# Designing a minibinder against a Rieske domain

The starting design is a helical minibinder of 80 residues, and its predicted structure settles into no reliable position on the target, a Rieske domain-containing protein from Chryseobacterium.

Target sequence: MASWEEIKEGEAKVIKHEGESFAVYKEKEGKIHVLKSTCPHVHCEVRWNSAELSWDCPCHGSRFNVNGKMLTGPTVKDLQRIDIEEGE

Starting binder: SLRAEMERLVAESLRSVLEYFRNDPEYRHMLRSPEFRRQLKAAMRNFIRMNFPDISERIRRRFYRRSDEMADYYIAEYAQ

Here is the predicted structure of the unmutated complex.
């Protein structure tokens, strides 16, 4: 039901759906990356950093790439990736 | 003051992070890692950028220097 289609290519947005927040980035080629938007350490909501193409936590400064991999600590956990095309 | 508020927020963030690492047997060794120290300083600078976006570049540089000092202080305290 959440619509990632409203996001333009090259843009990112935090989308709320049924009480949860998702960090969504759409590549220029159209591929969509959906991450859980809460930092695993203290559950703050990450914010998009368009200059660095990263999701940044405002509570302790951690940064994550578009796949949810940690770029800058101090957290040791990645953001959870939500696979929307994971199927056979 | 603005500086006092910055120091309070940075200290709060540093304590939260360092307690997390100290209390986890898998990760507490990182408190003695030069890489972790560098990453923590970079994270606190990013924290200041995000929480004090409207300060001048001169004030921001002073805040960065101070947060680097605070990180060194708290790491030494928590690594004992």
């Amino acid at each position: 039901m959440a619509s990632w289609e409203e996001i333009k290519e090259g843009e990112a947005k935090v989308i709320k759906h049924e009480g949860e927040s998702f960090a969504v980035y759409k590549e220029k080629e159209g591929k969509i990356h959906v991450l859980k938007s809460t930092c695993p350490h203290v559950h703050c909501e990450v914010r998009w950093n368009s200059a660095e193409l990263s999701w940044d936590c405002p509570c302790h400064g951690s940064r994550f790439n578009v796949n949810g991999k940690m770029l800058t600590g101090p957290t040791v956990k990645d953001l959870q990736r939500i696979d929307i095309e994971e199927g056979e | 003051s603005l500086r006092a508020e910055m120091e309070r927020l940075v200290a709060e963030s540093l304590r939260s992070v360092l307690e997390y690492f100290r209390n986890d047997p898998e990760y507490r060794h990182m408190l003695r890692s030069p890489e972790f120290r560098r990453q923590l300083k970079a994270a606190m600078r990013n924290f200041i950028r995000m929480n004090f976006p409207d300060i001048s570049e001169r004030i921001r540089r002073r805040f960065y220097r101070r947060s680097d000092e605070m990180a060194d202080y708290y790491i030494a305290e928590y690594a004992q």

All structures and outcomes here come from computed models of the interface, not from measurements. Each step mutates the baseline, meaning the best design so far. Residues belong to the binder unless marked as the target's.

## 1. S16T, F36W and F47E

S16 lies in helix 1, and F36 and F47 in helix 3, all without dependable target contacts. Against the baseline, this variant loses on predicted affinity. Its placement remains uncertain, so contacts cannot explain the loss.

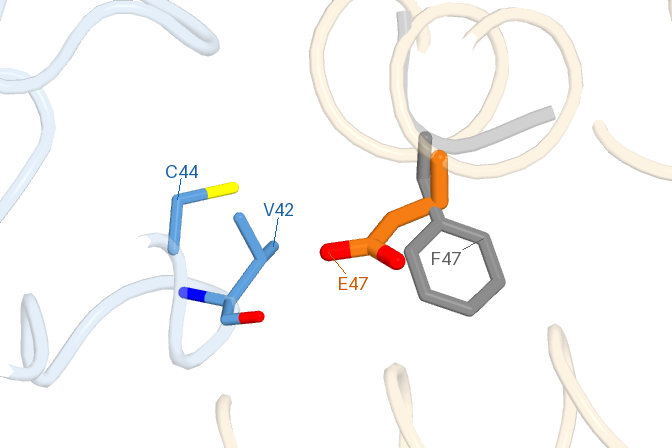
F47E near target V42 and C44, with the old binder laid onto the new pose (old side chain gray, new orange, target residues blue). Dashes in these pictures mark polar contacts in a single prediction; some don't hold up in repeat predictions, and the text doesn't count them.

## 2. A11G

A11, in helix 1, has no assignable partner. The substitution is roughly neutral with respect to predicted affinity, and the baseline stays. Glycine generally destabilizes helices, but with the binder still unplaced there is no interface to interpret.

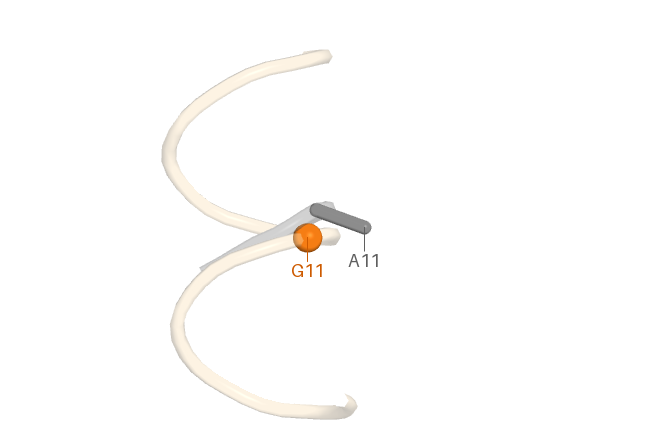
A11G, with no target residue near enough to draw.

## 3. F36W

F36, which has no defined contact, now changes alone. Per the model, F36W probably enhances recognition of the target, and it joins the baseline.

The binder now takes a definite position, with W36 resting against target P74 and hydrogen-bonding to its backbone. Tryptophan offers a broad face for proline and a ring NH that phenylalanine lacks, which plausibly anchors helix 3. In step 1, the accompanying mutations apparently masked this benefit.

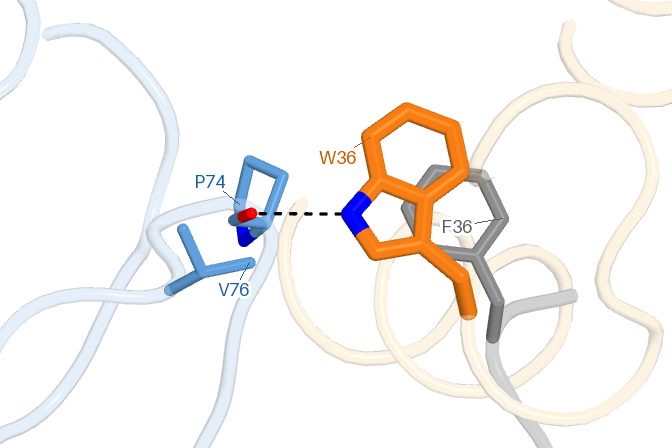
F36W beside target P74 and V76.

## 4. W36F, M50R and N51I

In helix 3, W36 holds target P74, M50 lies across target R47, D56, C57 and P58, and N51 grazes target P58. This variant loses heavily to the baseline on predicted affinity. It no longer docks reliably. Reverting the tryptophan could be enough to explain that, though the mutations' effects cannot be separated.

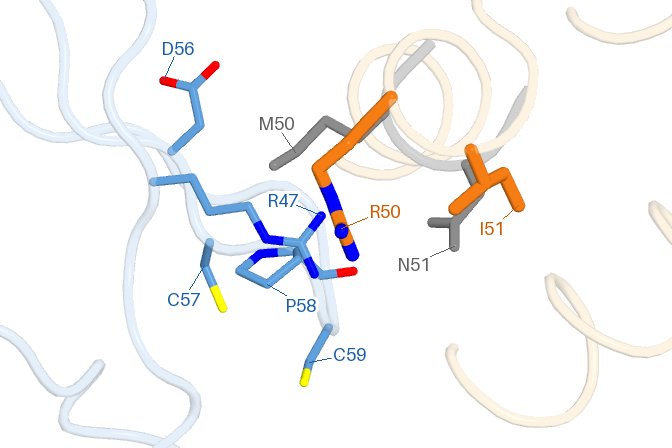
M50R and N51I near target R47, D56, C57, P58 and C59, with the variant laid onto the earlier design's pose.

## 5. M50L

M50, which covers target R47 and D56 through P58, becomes leucine. The substitution reduces predicted affinity, and the binder's placement becomes uncertain. Both side chains are hydrophobic, so shape is the likely issue: slender, flexible methionine may follow a surface that branched leucine cannot.

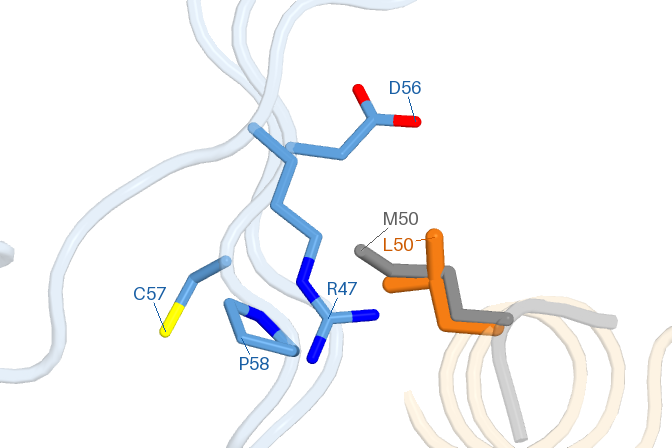
M50L beside target R47, D56, C57 and P58.

## 6. M30K

M30, in helix 2, only brushes target V76. Per the model, M30K probably leaves recognition intact, and it is not adopted. Lysine makes the same glancing contact, suggesting a peripheral position where a charge can stay in water.

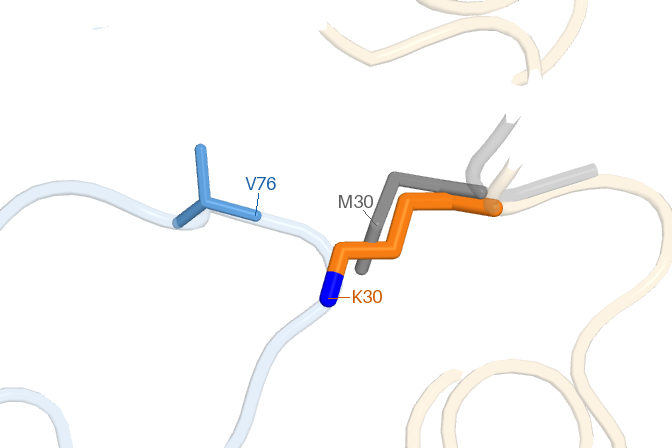
M30K near target V76.

## 7. Y20H

Y20, in helix 1, leans against target H41. The Y20H variant ties on predicted affinity, so the baseline keeps tyrosine. Histidine maintains the contact, suggesting that a smaller ring suffices. A hydrogen bond from S16 to target H60 disappears at no evident cost.

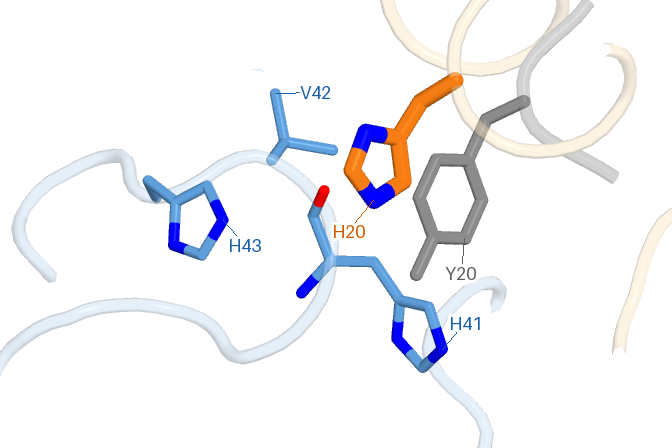
Y20H beside target H41, V42 and H43.

## 8. Y20P

The same tyrosine, the partner of target H41, now becomes proline. The substitution reduces modelled affinity and leaves no dependable binding position. Unlike histidine, proline has neither an aromatic ring nor a backbone NH, so it probably sacrifices the contact and distorts helix 1.

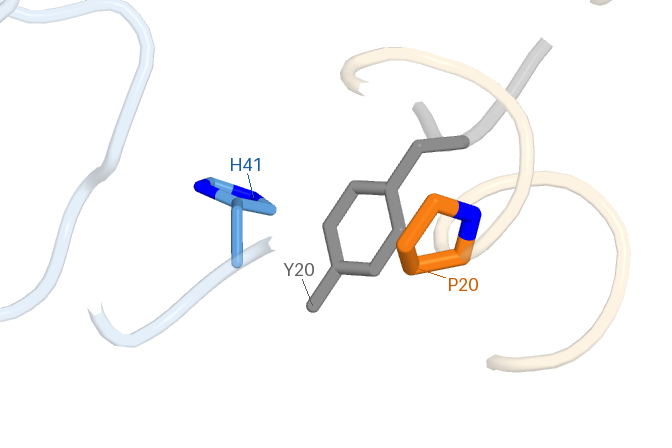
Y20P near target H41.

## 9. A43G

A43, in helix 3, sits against target G61. Per the model, A43G probably enhances recognition by a large margin, and it is carried forward.

G43 lightly skims target H60, G61, T72, G73 and P74, while F21 gives up its contact with target P74. Removing the methyl group probably lets the helix settle closer to these glycine-containing loops. Such a fit can outweigh glycine's cost to helix stability.

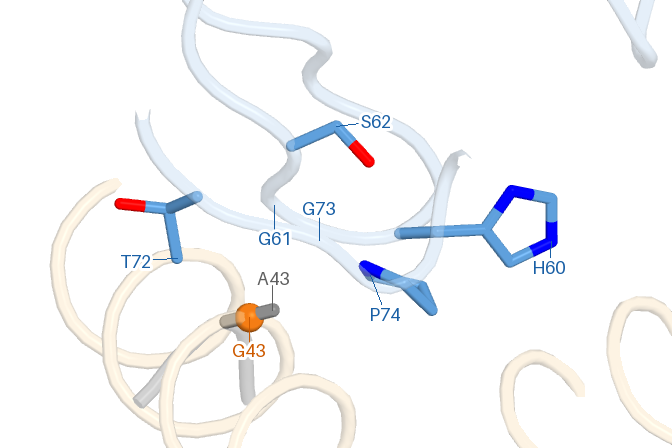
A43G among target H60, G61, S62, T72, G73 and P74.

## 10. F47Y

F47, in helix 3, rests on target P58 and C59. The F47Y variant ties on computed affinity and is not kept. Tyrosine covers the same residues, so the ring seems to matter more than the added hydroxyl. Elsewhere, M44 gains contact with target H60, and M50 loses target R47.

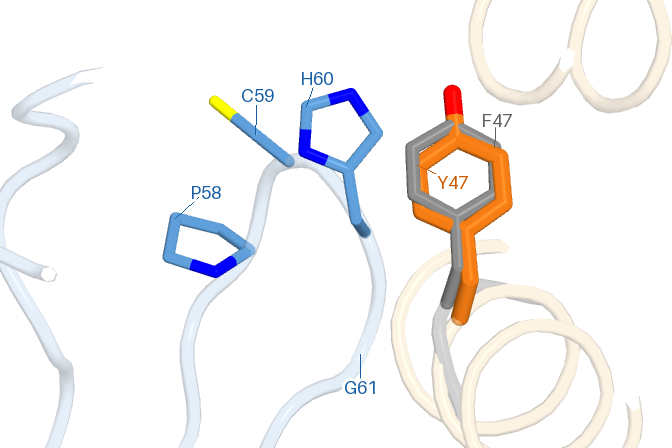
F47Y beside target P58, C59, H60 and G61.

## 11. S13R, Q39S and G43T

S13 in helix 1 and Q39 in helix 3 hydrogen-bond to the target backbone at C59 and G73, respectively, while G43 skims the target loops. Together, the substitutions greatly reduce predicted affinity.

The variant has no reliable placement. Threonine may crowd the close approach at position 43, arginine may be too bulky, and serine too short, but none is tested alone.

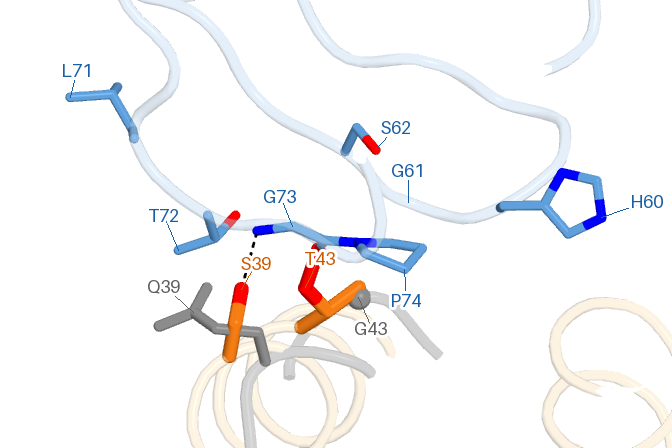
G43T and Q39S near target H60, G61, S62, L71, T72, G73 and P74.

## 12. N46G

N46, in helix 3, hydrogen-bonds to target D56 and the backbone of target G61, and lies against target G61 and R63. Per the model, N46G probably impairs recognition severely.

Glycine holds no lasting contact. The S16 bond to target H60 and the M50 contact with target R47 also vanish. Unlike position 43, this site appears to need a side chain, with asparagine's amide supplying well-placed hydrogen bonds.

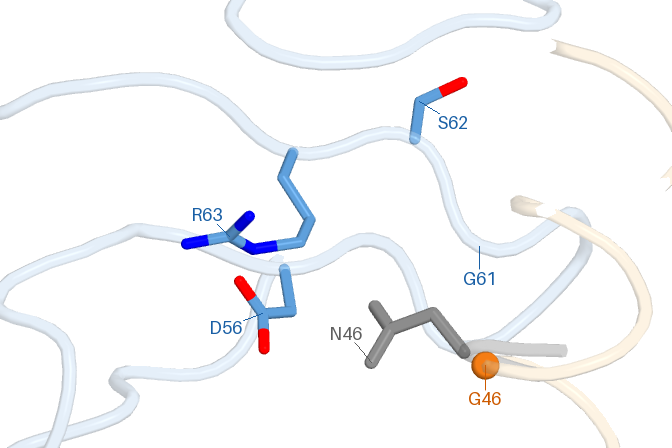
N46G beside target D56, G61, S62 and R63.

## 13. L40Y

L40, in helix 3, presses against target P74. Against the baseline, L40Y loses heavily on predicted affinity. Tyrosine still reaches that proline, but hydrogen bonds from S16 to target H60 and from Q39 to target G73 are lost. The larger ring may wedge the surfaces apart.

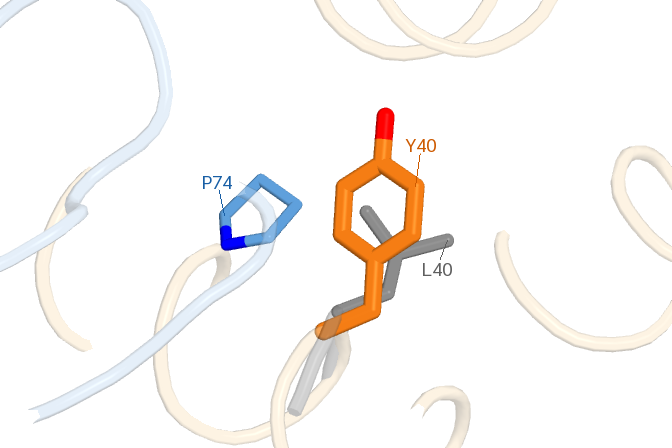
L40Y beside target P74.

## 14. R49N

R49, in helix 3, forms a salt bridge with target D56. The substitution is about neutral for predicted affinity, and arginine stays. Asparagine makes no persistent contact, and the S16 bond to target H60 drops out. The salt bridge may add little because water competes for its charges.

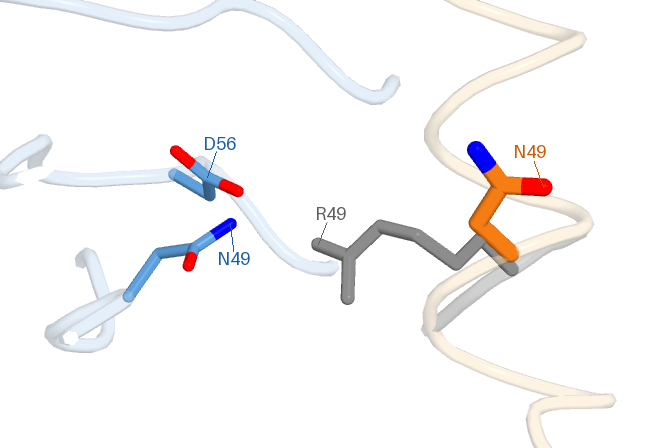
Binder mutation R49N near target N49 and D56.

## 15. V17T, A42Y and N46Y

V17, in helix 1, contacts target H60 and P74. In helix 3, A42 grazes target T72, and N46 bonds to target D56 and G61. Per the model, the combination probably impairs recognition greatly.

The binder loses its defined position. Losing the N46 amide is a plausible cause, given step 12, though bulky tyrosines and a more polar residue 17 may contribute.

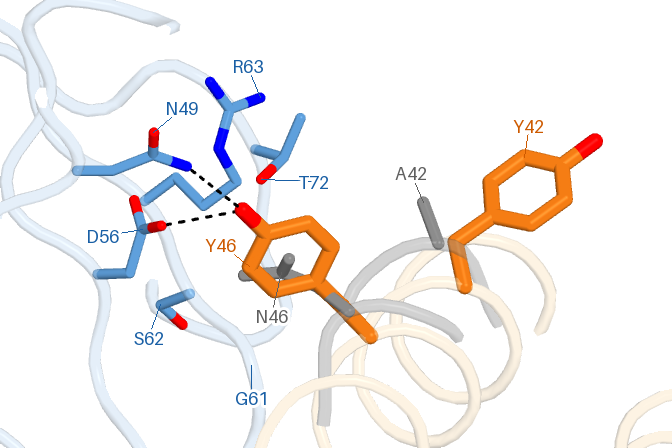
N46Y and A42Y near target N49, D56, G61, S62, R63 and T72.

## 16. Y27F

Y27, in helix 2, lies against target V76 and K77. The Y27F variant loses to the baseline on predicted affinity. Phenylalanine keeps no stable target contact. The hydroxyl may help position the ring, although no hydrogen bond to the target accounts for this.

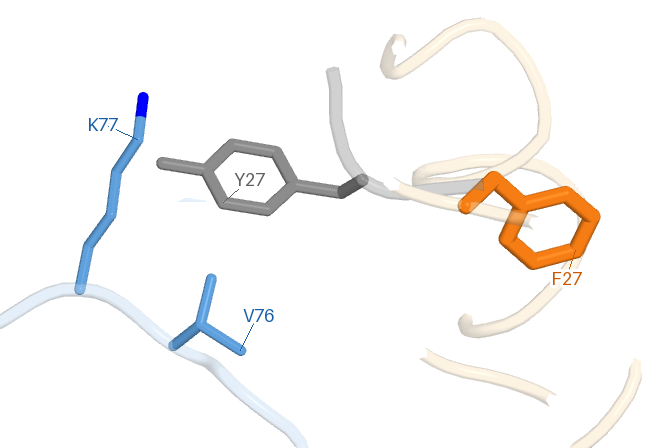
Y27F near target V76 and K77.

## 17. F21Y

F21, in helix 1, contacts target H41 and V76. The substitution is essentially neutral for modelled affinity, leaving the baseline unchanged. Tyrosine stays against target V76 and hydrogen-bonds to the target backbone at P74 and V76, but loses target H41. That loss and the cost of dehydrating the hydroxyl may offset the new bonds.

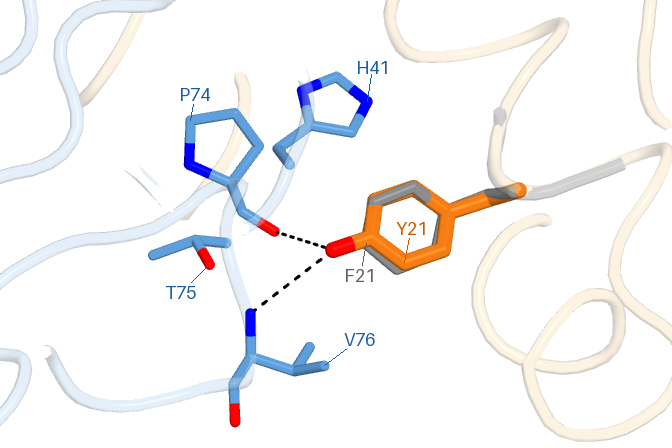
F21Y beside target H41, P74, T75 and V76.

## 18. V17I, Y27L and N51H

V17 rests on target H60 and P74, Y27 lies on target V76 and K77, and N51 brushes target P58. Per the model, these mutations together probably enhance recognition, and all are kept.

I17 retains valine's partners, L27 only grazes target H41 and V76, and H51 hydrogen-bonds to the backbone of target P58. The S16 bond to target H60 is lost. Fuller packing by isoleucine or histidine's new bond could explain the gain, but no mutation can be credited individually.

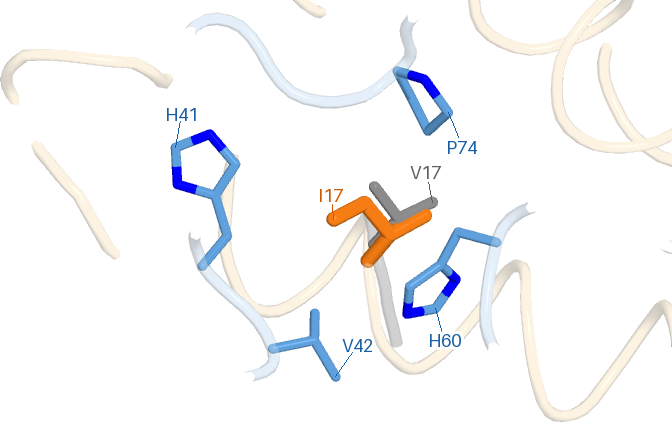
V17I beside target H41, V42, H60 and P74.

## The resulting design

The best design comes from step 18 and carries V17I, Y27L, F36W, A43G and N51H. It is predicted to bind far better than the start, with a confidently modelled interface.

Final binder: SLRAEMERLVAESLRSILEYFRNDPELRHMLRSPEWRRQLKAGMRNFIRMHFPDISERIRRRFYRRSDEMADYYIAEYAQ

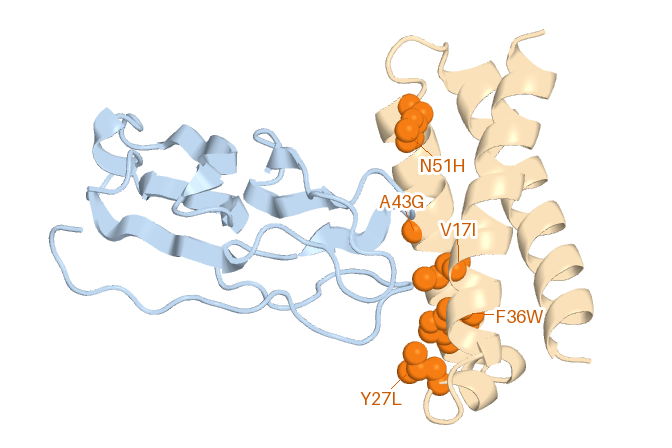
The final complex, with the target pale blue, the binder pale orange and side chains that differ from the start as orange spheres.

## What this target wants

The predictions favor a binder whose helices 1 and 3 fit closely around the target's P58–H60 and T72–P74 loops and hydrogen-bond to their backbone. The clearest preferences are tryptophan at 36 against target P74, glycine at 43 for close approach, asparagine at 46 for target D56 and G61, and flexible methionine at 50.

Around these, the models favor moderately sized aliphatic residues at 17 and 40 and accept alternative aromatic rings at 20, 21 and 47. S13, Q39 and H51 bond to the target backbone, though their individual worth is untested. The S16 hydrogen bond and R49 salt bridge appear dispensable.

The predictions argue against proline at 20, phenylalanine at 27 or 36, tyrosine's bulk at 40, added bulk at 43, removal of the amide at 46, and leucine at 50.